# Mutating an antibody Fv against regX3

The target is sensory transduction protein regX3.

Target sequence: MKLNEEEKKIFEDFLSFLQLHPELKKWELSSEPVLSLPDLEIDPSQRLVRCNQKEVGLTAKEYSLLCLLTVNNGRVLTYSQIYEKVWGEALTINERGTIGYHVRNLRKKLYSADPHHPFIIESVREVGYRFQTTS

Starting heavy chain (HC) and light chain (LC), each numbered sequentially: VH: QVQLVQSGAEVKKPGASVKVSCKASGYTFTDYFINWVRQAPGQGLEWMGWIDPGNGNTDYAQKVQGRVTMTADTSTSTAYMDLRSLRSDDTAVYYCARLLLYPDDEGGEVWGQGTTVTVSS VL: DIVMTQTPLSLSVTPGQPASISCKSSQSLDDPYGDRPLYWYLQKPGQPPQLLIYEVSNRFSGVPDRFSGSGSGTDFTLKISRVEAEDVGIYYCMQDTVKGTTFGQGTKVEIK

In silico complex, binder last:
């Protein structure tokens, strides 16, 4: 499956993140890096996500959102930043509503896989979203 | 302007099925969920489920799980709710709605006009 | 499922007087996601519901400032500072969390 231009950009950012965080375990069995956080695996080569070792079926937008947020773990991303990175467009008047629906669906899918997952996609009111690991 | 226009009233017998349509206009159909909400006569609102038209994913209320199928046709910007094995207590007005977590000043939250479904023997 | 319980179920108000509607959830709506997923709707006779308040306290565009929402945890309130004839209808609270979407049973507001 070919990645579109925005998915390629997010994938490259994801790879850069892995290089900056050697403490994250890399699987030497794959030709592509795999992000492994507590209870969350993201394999960009297969567009595969597992939560609590269960496969989570994400749409292209949900997958791109998850990758973008996890690459920026702990940082608040603004609505404009998220929209430009995931939708590949300049700001619209409804970007917050659009992002919010995909985040809601993504949160539901992760919750369904593990209601006690040790991470959250947090809303920062009036600003944007942040991925955070919880201990 | 954002609009949701629903199909007309239906009269059905117990055990039949009904398929209600909801045609969207004035926005990018695949960017927003369509929720279905029903209201029995003299009763309150009951959420039935949503569909993501961008991928076809759905989530259904437990009370109707197994009897409902929600679909979307992106070529016509139309969502559908198919309710099977109808019972008399399925008599209700069925609404489709674009519910927003964070409504902005333009477009906002939108409800269809409602479709009356009557189930009687 | 999170049960939403409204009180009162019916309210008869003299025009120009205040009204207050309570909505209680069976579980806290405070969650780790930072959202406040509590909404208020008005359904006028013969019409679909219309949004009044989103995220506990934010008035939707075009909603008069006599409407206000407040609350946290399990307890939420809609206030109308001066009830007008156009405010007649049934008011619903709604929650929308990862656990699903549910409405309160409704509060009918009438002018006496």
């Amino acid at each position: 499956m070919k990645l579109n231009e925005e998915e390629k950009k997010i994938f490259e950012d994801f790879l850069s993140f892995l290089q900056l965080h050697p403490e994250l375990k890399k699987w030497e069995l794959s030709s592509e890096p795999v992000l492994s956080l507590p209870d969350l695996e993201i394999d960009p080569s297969q567009r595969l996500v597992r939560c609590n070792q269960k496969e989570v079926g994400l749409t292209a937008k949900e997958y791109s959102l998850l990758c973008l947020l996890t690459v920026n773990n702990g940082r608040v991303l603004t609505y404009s930043q998220i929209y430009e990175k995931v939708w590949g467009e300049a700001l619209t008047i409804n970007e917050r509503g659009t992002i919010g629906y995909h985040v809601r669906n993504l949160r539901k899918k992760l919750y369904s896989a593990d209601p006690h997952h040790p991470f959250i996609i947090e809303s920062v009111r009036e600003v944007g979203y942040r991925f955070q690991t919880t201990s | 302007q954002v609009q949701l226009v629903q199909s007309g009233a239906e009269v059905k017998k117990p055990g039949a099925s009904v398929k209600v349509s909801c045609k969207a206009s004035g926005y990018t159909f695949t960017d927003y969920f369509i929720n279905w909400v029903r209201q029995a006569p003299g009763q309150g609102l009951e959420w039935m489920g949503w569909i993501d038209p961008g991928n076809g994913n759905t989530d259904y209320a437990q009370k109707v799980q197994g009897r409902v199928t929600m679909t979307a046709d992106t070529s016509t910007s139309t969502a559908y709710m198919d309710l099977r094995s109808l019972r008399s207590d399925d008599t209700a007005v069925y609404y489709c709605a674009r519910l927003l977590l964070y409504p902005d000043d333009e477009g906002g939250e939108v409800w269809g006009q409602g479709t009356t479904v009557t189930v009687s023997s | 499922d999170i049960v939403m319980t409204q009180t009162p179920l019916s309210l008869s108000v003299t025009p120009g007087q205040p009204a207050s509607i309570s909505c209680k959830s069976s579980q806290s709506l405070d969650d780790p996601y930072g959202d406040r997923p509590l909404y208020w709707y008005l359904q006028k006779p013969g019409q679909p519901p219309q949004l009044l308040i989103y995220e506990v306290s934010n008035r939707f565009s075009g909603v008069p400032d006599r409407f206000s929402g407040s609350g946290s945890g399990t307890d939420f309130t809609l206030k109308i500072s001066r009830v007008e004839a156009e405010d007649v209808g049934i008011y619903y609270c709604m929650q929308d969390t990862v656990k699903g979407t549910t409405f309160g049973q409704g509060t009918k507001v009438e002018i006496k």

All structures and effects described here are predictions from a structural model, and none has been verified by experiment.

## Candidate 1: HC L101V

HC L101, in CDR-H3, rests against target G100, and valine shortens it by one carbon. The predicted effect of HC L101V on binding: probably a wash.

The valine keeps the G100 contact and also meets target R104, while HC Y102 settles against G100 too. Either aliphatic side chain seems adequate here. The starting design remains the best so far.

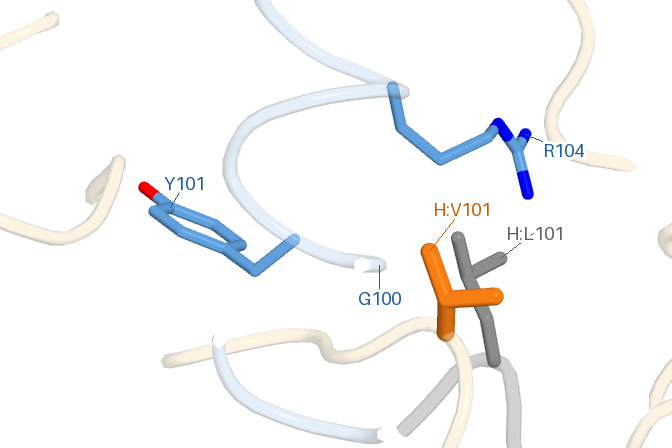
HC L101V with target G100, Y101 and R104, showing the old side chain in gray, the new one in orange and the target's residues in blue. These views use one predicted model apiece and draw its polar contacts as dashes; the text counts only contacts that most of the models share.

## Candidate 2: HC F33Y/LC V98A

HC F33, in CDR-H1, lies against target Y101 and N105. LC V98, in CDR-L3, touches R107, K108 and Y111 farther along that target helix. On this prediction, HC F33Y/LC V98A would make binding much weaker.

The model cannot place this variant reliably. Alanine may give up useful packing, or the added hydroxyl may crowd the helix, but the two effects cannot be separated. Neither mutation is kept.

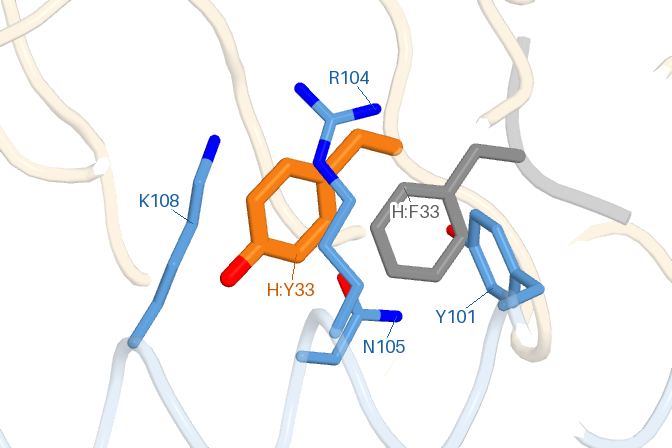
HC F33Y with target Y101, R104, N105 and K108.

## Candidate 3: HC D52K/D59E

Both positions are in CDR-H2. HC D52 sits near the similarly charged target E62, and HC D59 has no lasting contact. Note on HC D52K/D59E: predicted binding goes down sharply.

No dependable bound structure emerges, so contacts cannot explain the loss. Reversing a charge beside E62 looks attractive on paper, but one nearby charge is an incomplete guide. The pair is dropped.

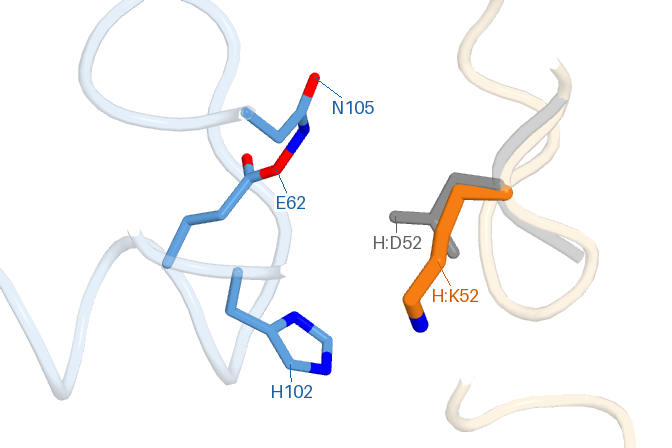
HC D52K, laid onto the earlier design's pose, with target E62, H102 and N105.

## Candidate 4: HC F33P/N57Y

HC F33 contacts target Y101 and N105, while HC N57, in CDR-H2, only grazes target K109. As a variant of the best design so far, HC F33P/N57Y is predicted to bind about equally well.

Proline still touches Y101 and N105, and the tyrosine leans on K109 and hydrogen-bonds to target S112. An aromatic ring at HC 33 thus seems dispensable, although one mutation could be offsetting the other. Neither is carried forward.

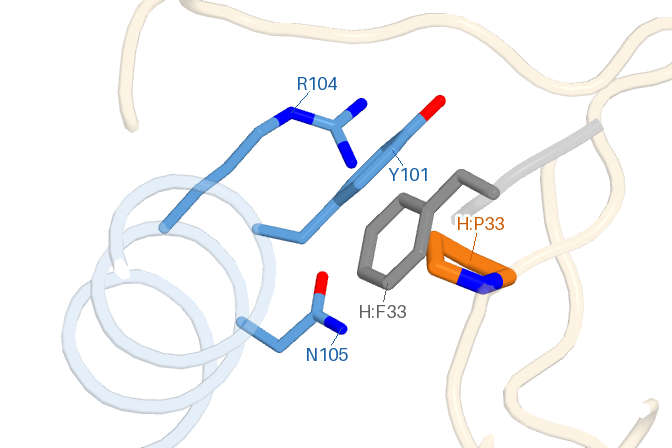
HC F33P with target Y101, R104 and N105.

## Candidate 5: HC Y102W/E106A

In CDR-H3, HC Y102 lies against target R96, and HC E106 has no steady partner. Honestly, the modelled HC Y102W/E106A mutant looks like a wash.

Tryptophan spreads over target R96, G97 and G100, and alanine brushes target N94 and T98. Covering more surface apparently need not improve a design. We stay with the starting sequence.

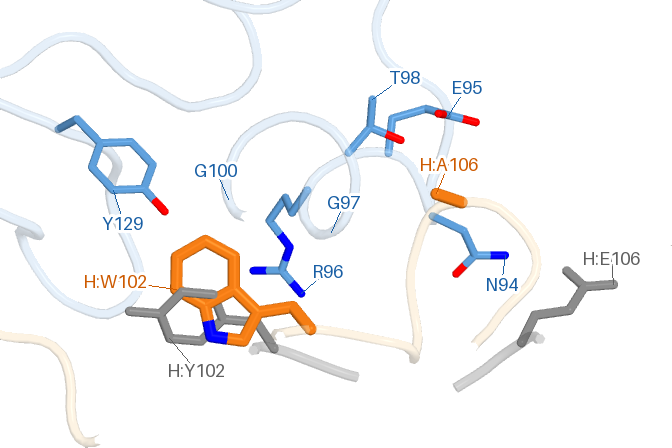
HC Y102W/E106A with target residues including N94, R96, G97, T98 and G100.

## Candidate 6: HC N57R/LC D96I

HC N57 skims target K109, and LC D96, in CDR-L3, forms a salt bridge with target R104. The predicted effect of HC N57R/LC D96I: probably a severe impairment.

The variant's position on the target is uncertain. Isoleucine cannot make the salt bridge, and arginine would bring positive charge near K109, so either could suit this basic helix poorly. Both are discarded.

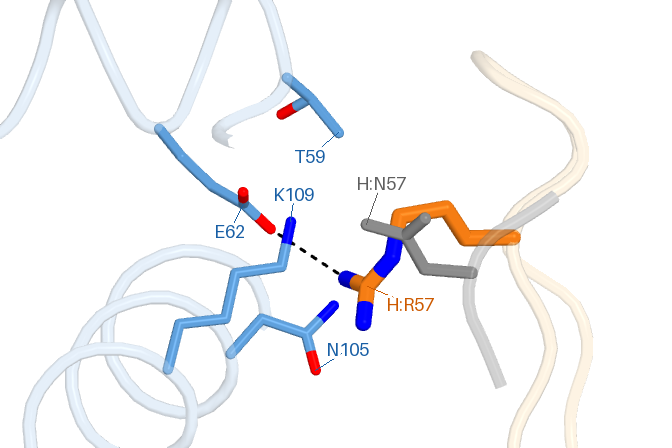
HC N57R with target T59, E62, N105 and K109.

## Candidate 7: HC D105F/LC Y33D

HC D105, in CDR-H3, has no stable contact. LC Y33, in CDR-L1, rests on target R107 and makes backbone hydrogen bonds with it and with target S123. On this prediction, HC D105F/LC Y33D would make binding stronger, and it becomes the best design so far.

The phenylalanine covers target G97, T98 and Y101. The aspartate keeps the tyrosine's contacts and adds a salt bridge to R107. Elsewhere, the HC P103 backbone bonds to target N94, and LC E55 pairs with target R96. New nonpolar packing and better charge pairing may both contribute.

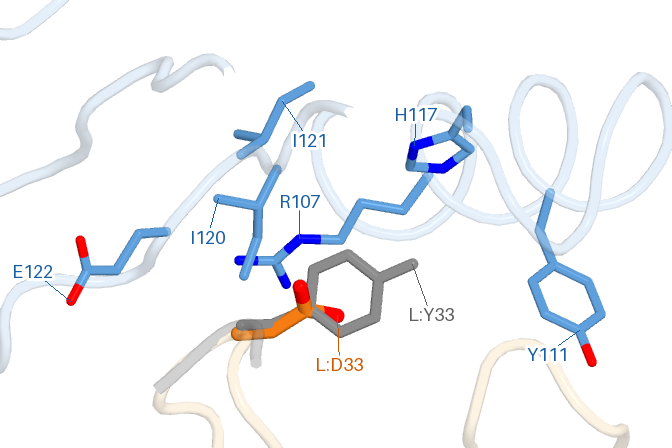
LC Y33D with target R107, Y111, H117 and I120 to E122.

## Candidate 8: HC F105D/LC K99P

HC F105, lying on target G97, T98 and Y101, returns to aspartate. LC K99, in CDR-L3, now makes only glancing contact with target Y111. Note on HC F105D/LC K99P: computed binding falls steeply.

Neither new residue holds on to the target. Losing the ring's packing is a plausible cause, though proline could also distort CDR-L3. Candidate 7 stays in place.

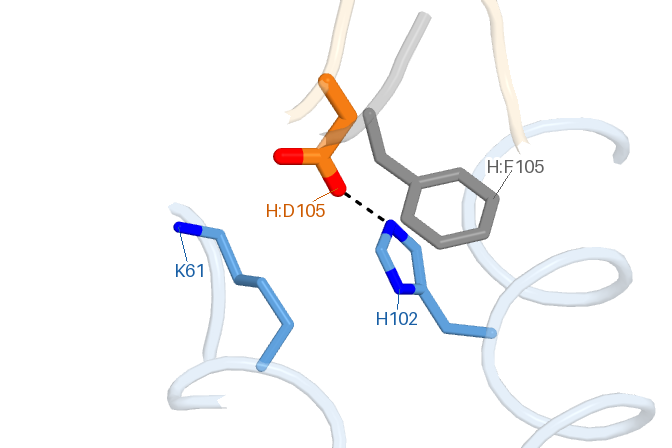
HC F105D, with the old binder laid onto the new pose and target K61 and H102 drawn.

## Candidate 9: LC D33Y

This mutation restores tyrosine in place of LC D33, which forms a salt bridge with target R107. As a variant of the best design so far, LC D33Y is a weaker predicted binder.

Tyrosine retains the backbone hydrogen bonds and reaches target I120, but the salt bridge disappears. So do the links from HC P103 to target N94 and from LC E55 to target R96. Because it changes alone, the aspartate can be credited in this background, probably for its charge, and it stays.

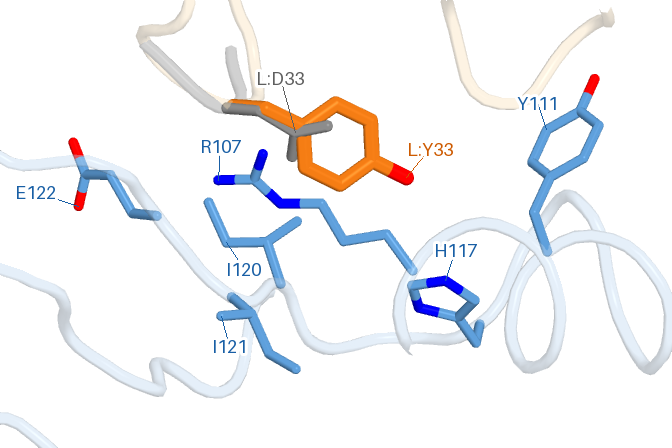
LC D33Y with target R107, Y111, H117 and I120 to E122.

## Candidate 10: HC D52L/D104K

HC D52, still near target E62, now touches target K109 and forms a salt bridge with it. HC D104, in CDR-H3, contacts target I93. In the model, the HC D52L/D104K mutant looks like a big step backward.

The antibody shifts, neither new side chain finds a steady partner, and hydrogen bonds to target G57, N94 and Y101 vanish. Removing two acids and adding a lysine probably suits this largely basic surface badly. Neither mutation is kept.

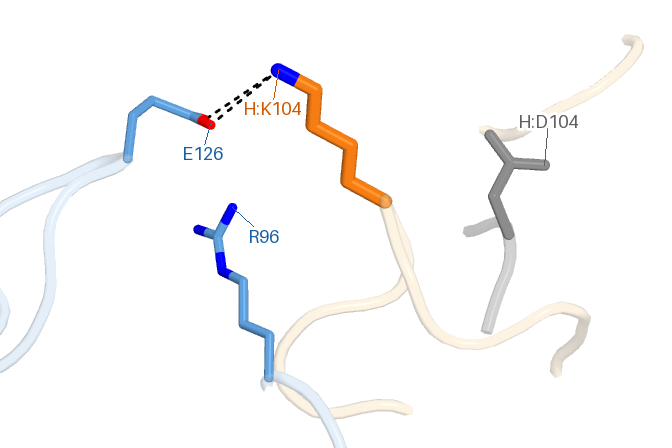
HC D104K, with the old binder laid onto the new pose and target R96 and E126 drawn.

## Candidate 11: HC L100V

HC L100, in CDR-H3, sits against target Y101. The predicted effect of HC L100V: a probable impairment.

Valine touches the same residue, so the contacts do not explain the difference. Its shorter, beta-branched side chain may simply fit less snugly. Leucine is retained.

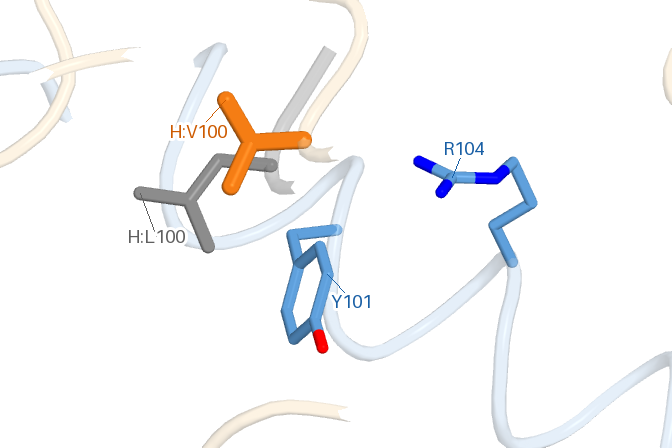
HC L100V with target Y101 and R104.

## Candidate 12: HC D52E/D104M

HC D52 lies against target K109 in a salt bridge, close to target E62, and HC D104 touches target I93. On this prediction, HC D52E/D104M would make binding far weaker.

Glutamate preserves the bridge but not the packing, and remains near E62. Methionine moves onto target G97 and T98, while HC F105 loses its hold on those residues and on target Y101. Methionine may be displacing the ring, although the longer acid could share the blame. The pair is set aside.

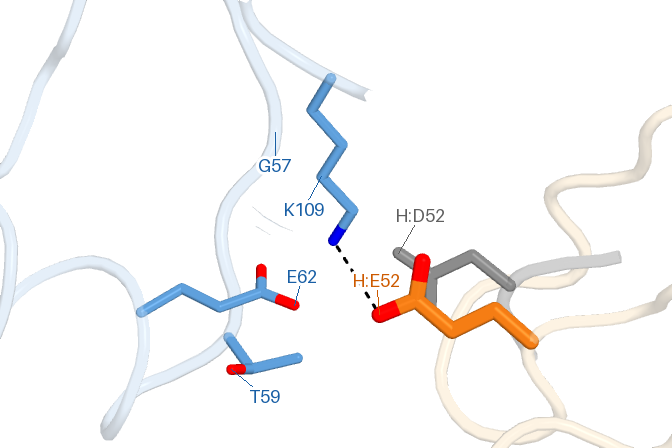
HC D52E with target G57, T59, E62 and K109.

## Candidate 13: HC F33S

HC F33 now contacts target N105 and K109, and its backbone hydrogen-bonds to target Y101. Note on HC F33S: predicted binding goes up, giving a new best design so far.

Serine keeps the backbone bond and gives up the packing, while HC N57 gains a hydrogen bond to the backbone of target G57. A small side chain may let the neighboring CDR-H2 settle better against that target loop.

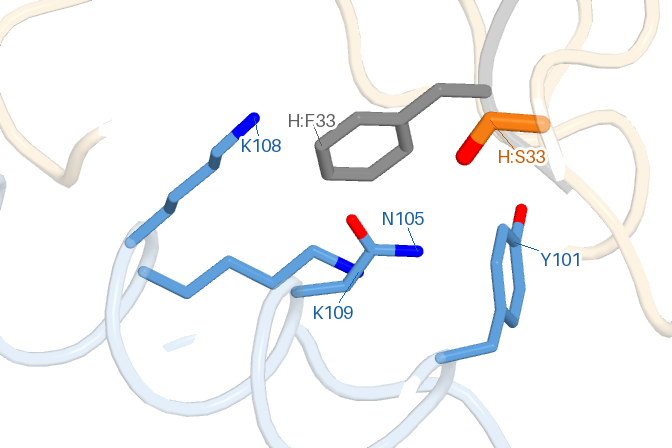
HC F33S with target Y101, N105, K108 and K109.

## Candidate 14: HC L100D/Y102D

HC L100 rests on target Y101, and HC Y102 now spans target G97, G100 and R104. As a variant of the best design so far, HC L100D/Y102D is expected to be a much weaker binder.

HC D100 scarcely reaches Y101 and R104, and HC D102 holds only G97, hydrogen-bonding to its backbone. LC D35 also loses its bond to target S123. Even beside a basic helix, these positions seem to need packing, and burying carboxylates is costly. Candidate 13 stands.

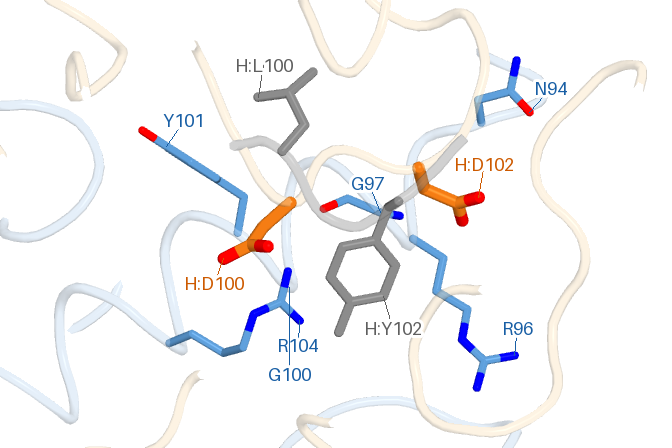
HC L100D/Y102D with target N94, R96, G97, G100, Y101 and R104.

## Candidate 15: LC D33Y/R36T

LC D33 has its salt bridge to target R107 and backbone bonds to R107 and target S123. LC R36, also in CDR-L1, sits near another positive charge, target R125. Honestly, the modelled LC D33Y/R36T mutant looks like an improvement, and both mutations are carried forward.

Tyrosine lies against target R107 and I120 and keeps the backbone pairing with S123. Threonine makes no lasting contact. Since LC D33Y alone is unfavorable in candidate 9, relief of the arginine repulsion is the likeliest explanation. However, LC R36T is not tested alone, and the background now includes HC S33.

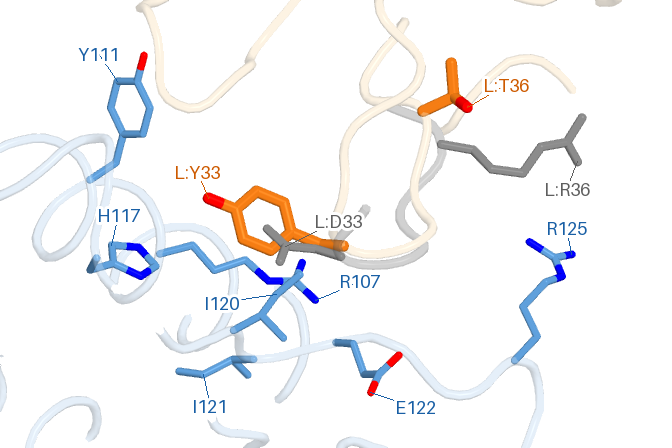
LC D33Y/R36T with target residues including R107, I120 and R125.

## Candidate 16: HC S33R

HC S33 meets the target only through its backbone bond to Y101. The predicted effect of HC S33R: a probable impairment.

Arginine keeps that bond and both touches and hydrogen-bonds to target N105, but its charge lands near target K108 and K109. HC Y32 loses target T98 and H102, and HC W50 loses K109. Repulsion and bulk probably outweigh the added contacts, so serine stays.

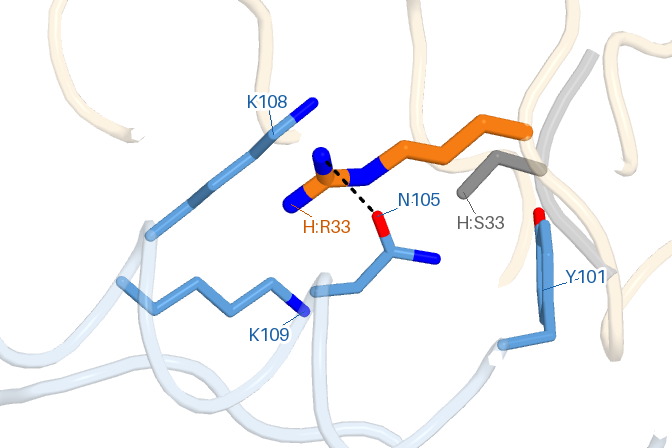
HC S33R with target Y101, N105, K108 and K109.

## Candidate 17: HC L101F

HC L101 now nestles against target T98 and Y101. On this prediction, HC L101F would make binding weaker.

Phenylalanine lies on target R104 instead. Hydrogen bonds from HC Y32 to T98 and from the HC L100 backbone to R104 are lost, although CDR-H3 gains other contacts. With valine tolerated earlier, the ring may be too bulky to fit without rearranging the loop. Leucine is kept.

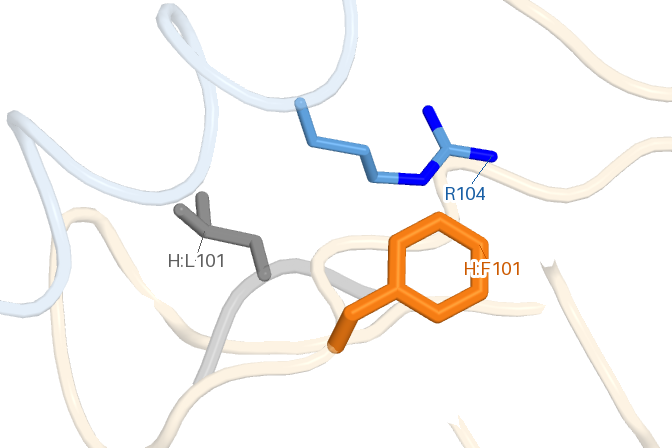
HC L101F, with the old binder laid onto the new pose and target R104 drawn.

## The final design: HC F33S/HC D105F/LC R36T

Candidate 15 is the best overall and is predicted to bind far better than the start, with a confidently modelled interface. LC 33 ends as the tyrosine it begins with.

Final sequence: VH: QVQLVQSGAEVKKPGASVKVSCKASGYTFTDYSINWVRQAPGQGLEWMGWIDPGNGNTDYAQKVQGRVTMTADTSTSTAYMDLRSLRSDDTAVYYCARLLLYPDFEGGEVWGQGTTVTVSS VL: DIVMTQTPLSLSVTPGQPASISCKSSQSLDDPYGDTPLYWYLQKPGQPPQLLIYEVSNRFSGVPDRFSGSGSGTDFTLKISRVEAEDVGIYYCMQDTVKGTTFGQGTKVEIK

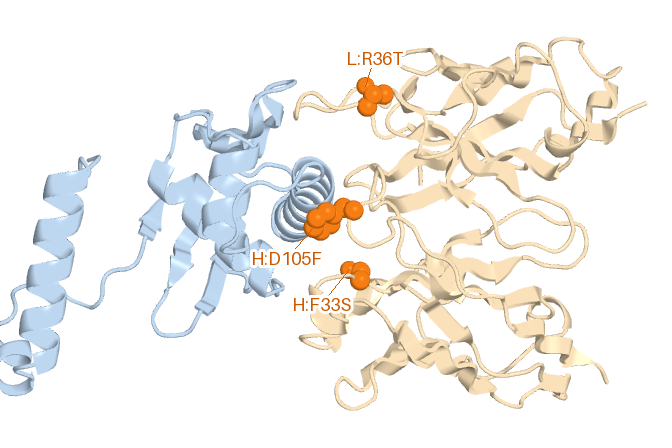
The final complex, with the target in pale blue, the binder in pale orange and side chains that differ from the start as orange spheres.

## What this target wants from a binder

The predictions favor nonpolar and aromatic side chains around target T98 and Y101, supplied by HC Y32, L101 and F105, with HC Y102 against target R104. Leucine is preferred to valine at HC 100, and a moderate aliphatic residue suits HC 101. At HC 33, where the backbone makes the hydrogen bond, small, neutral serine does better than phenylalanine or arginine.

For the target's basic residues, the model favors acidic partners: LC E55 for R104, LC D35 for R107, LC D96 for K108 and HC D52 for K109. LC V98 adds packing against target R107, K108 and Y111. At the edges, HC N55 and N57 bond to the target backbone at L58 and G57, and LC 33 pairs its backbone with target S123 as either tyrosine or aspartate.

The predictions argue against positive charge near target K108 and K109, and probably near R125, where neutral LC T36 appears preferable. They also disfavor phenylalanine at HC 101 and aspartates at HC 100 and 102 together. Replacing HC D52, D104 or F105, or LC D96 or V98, looks risky, though that evidence comes only from paired mutations.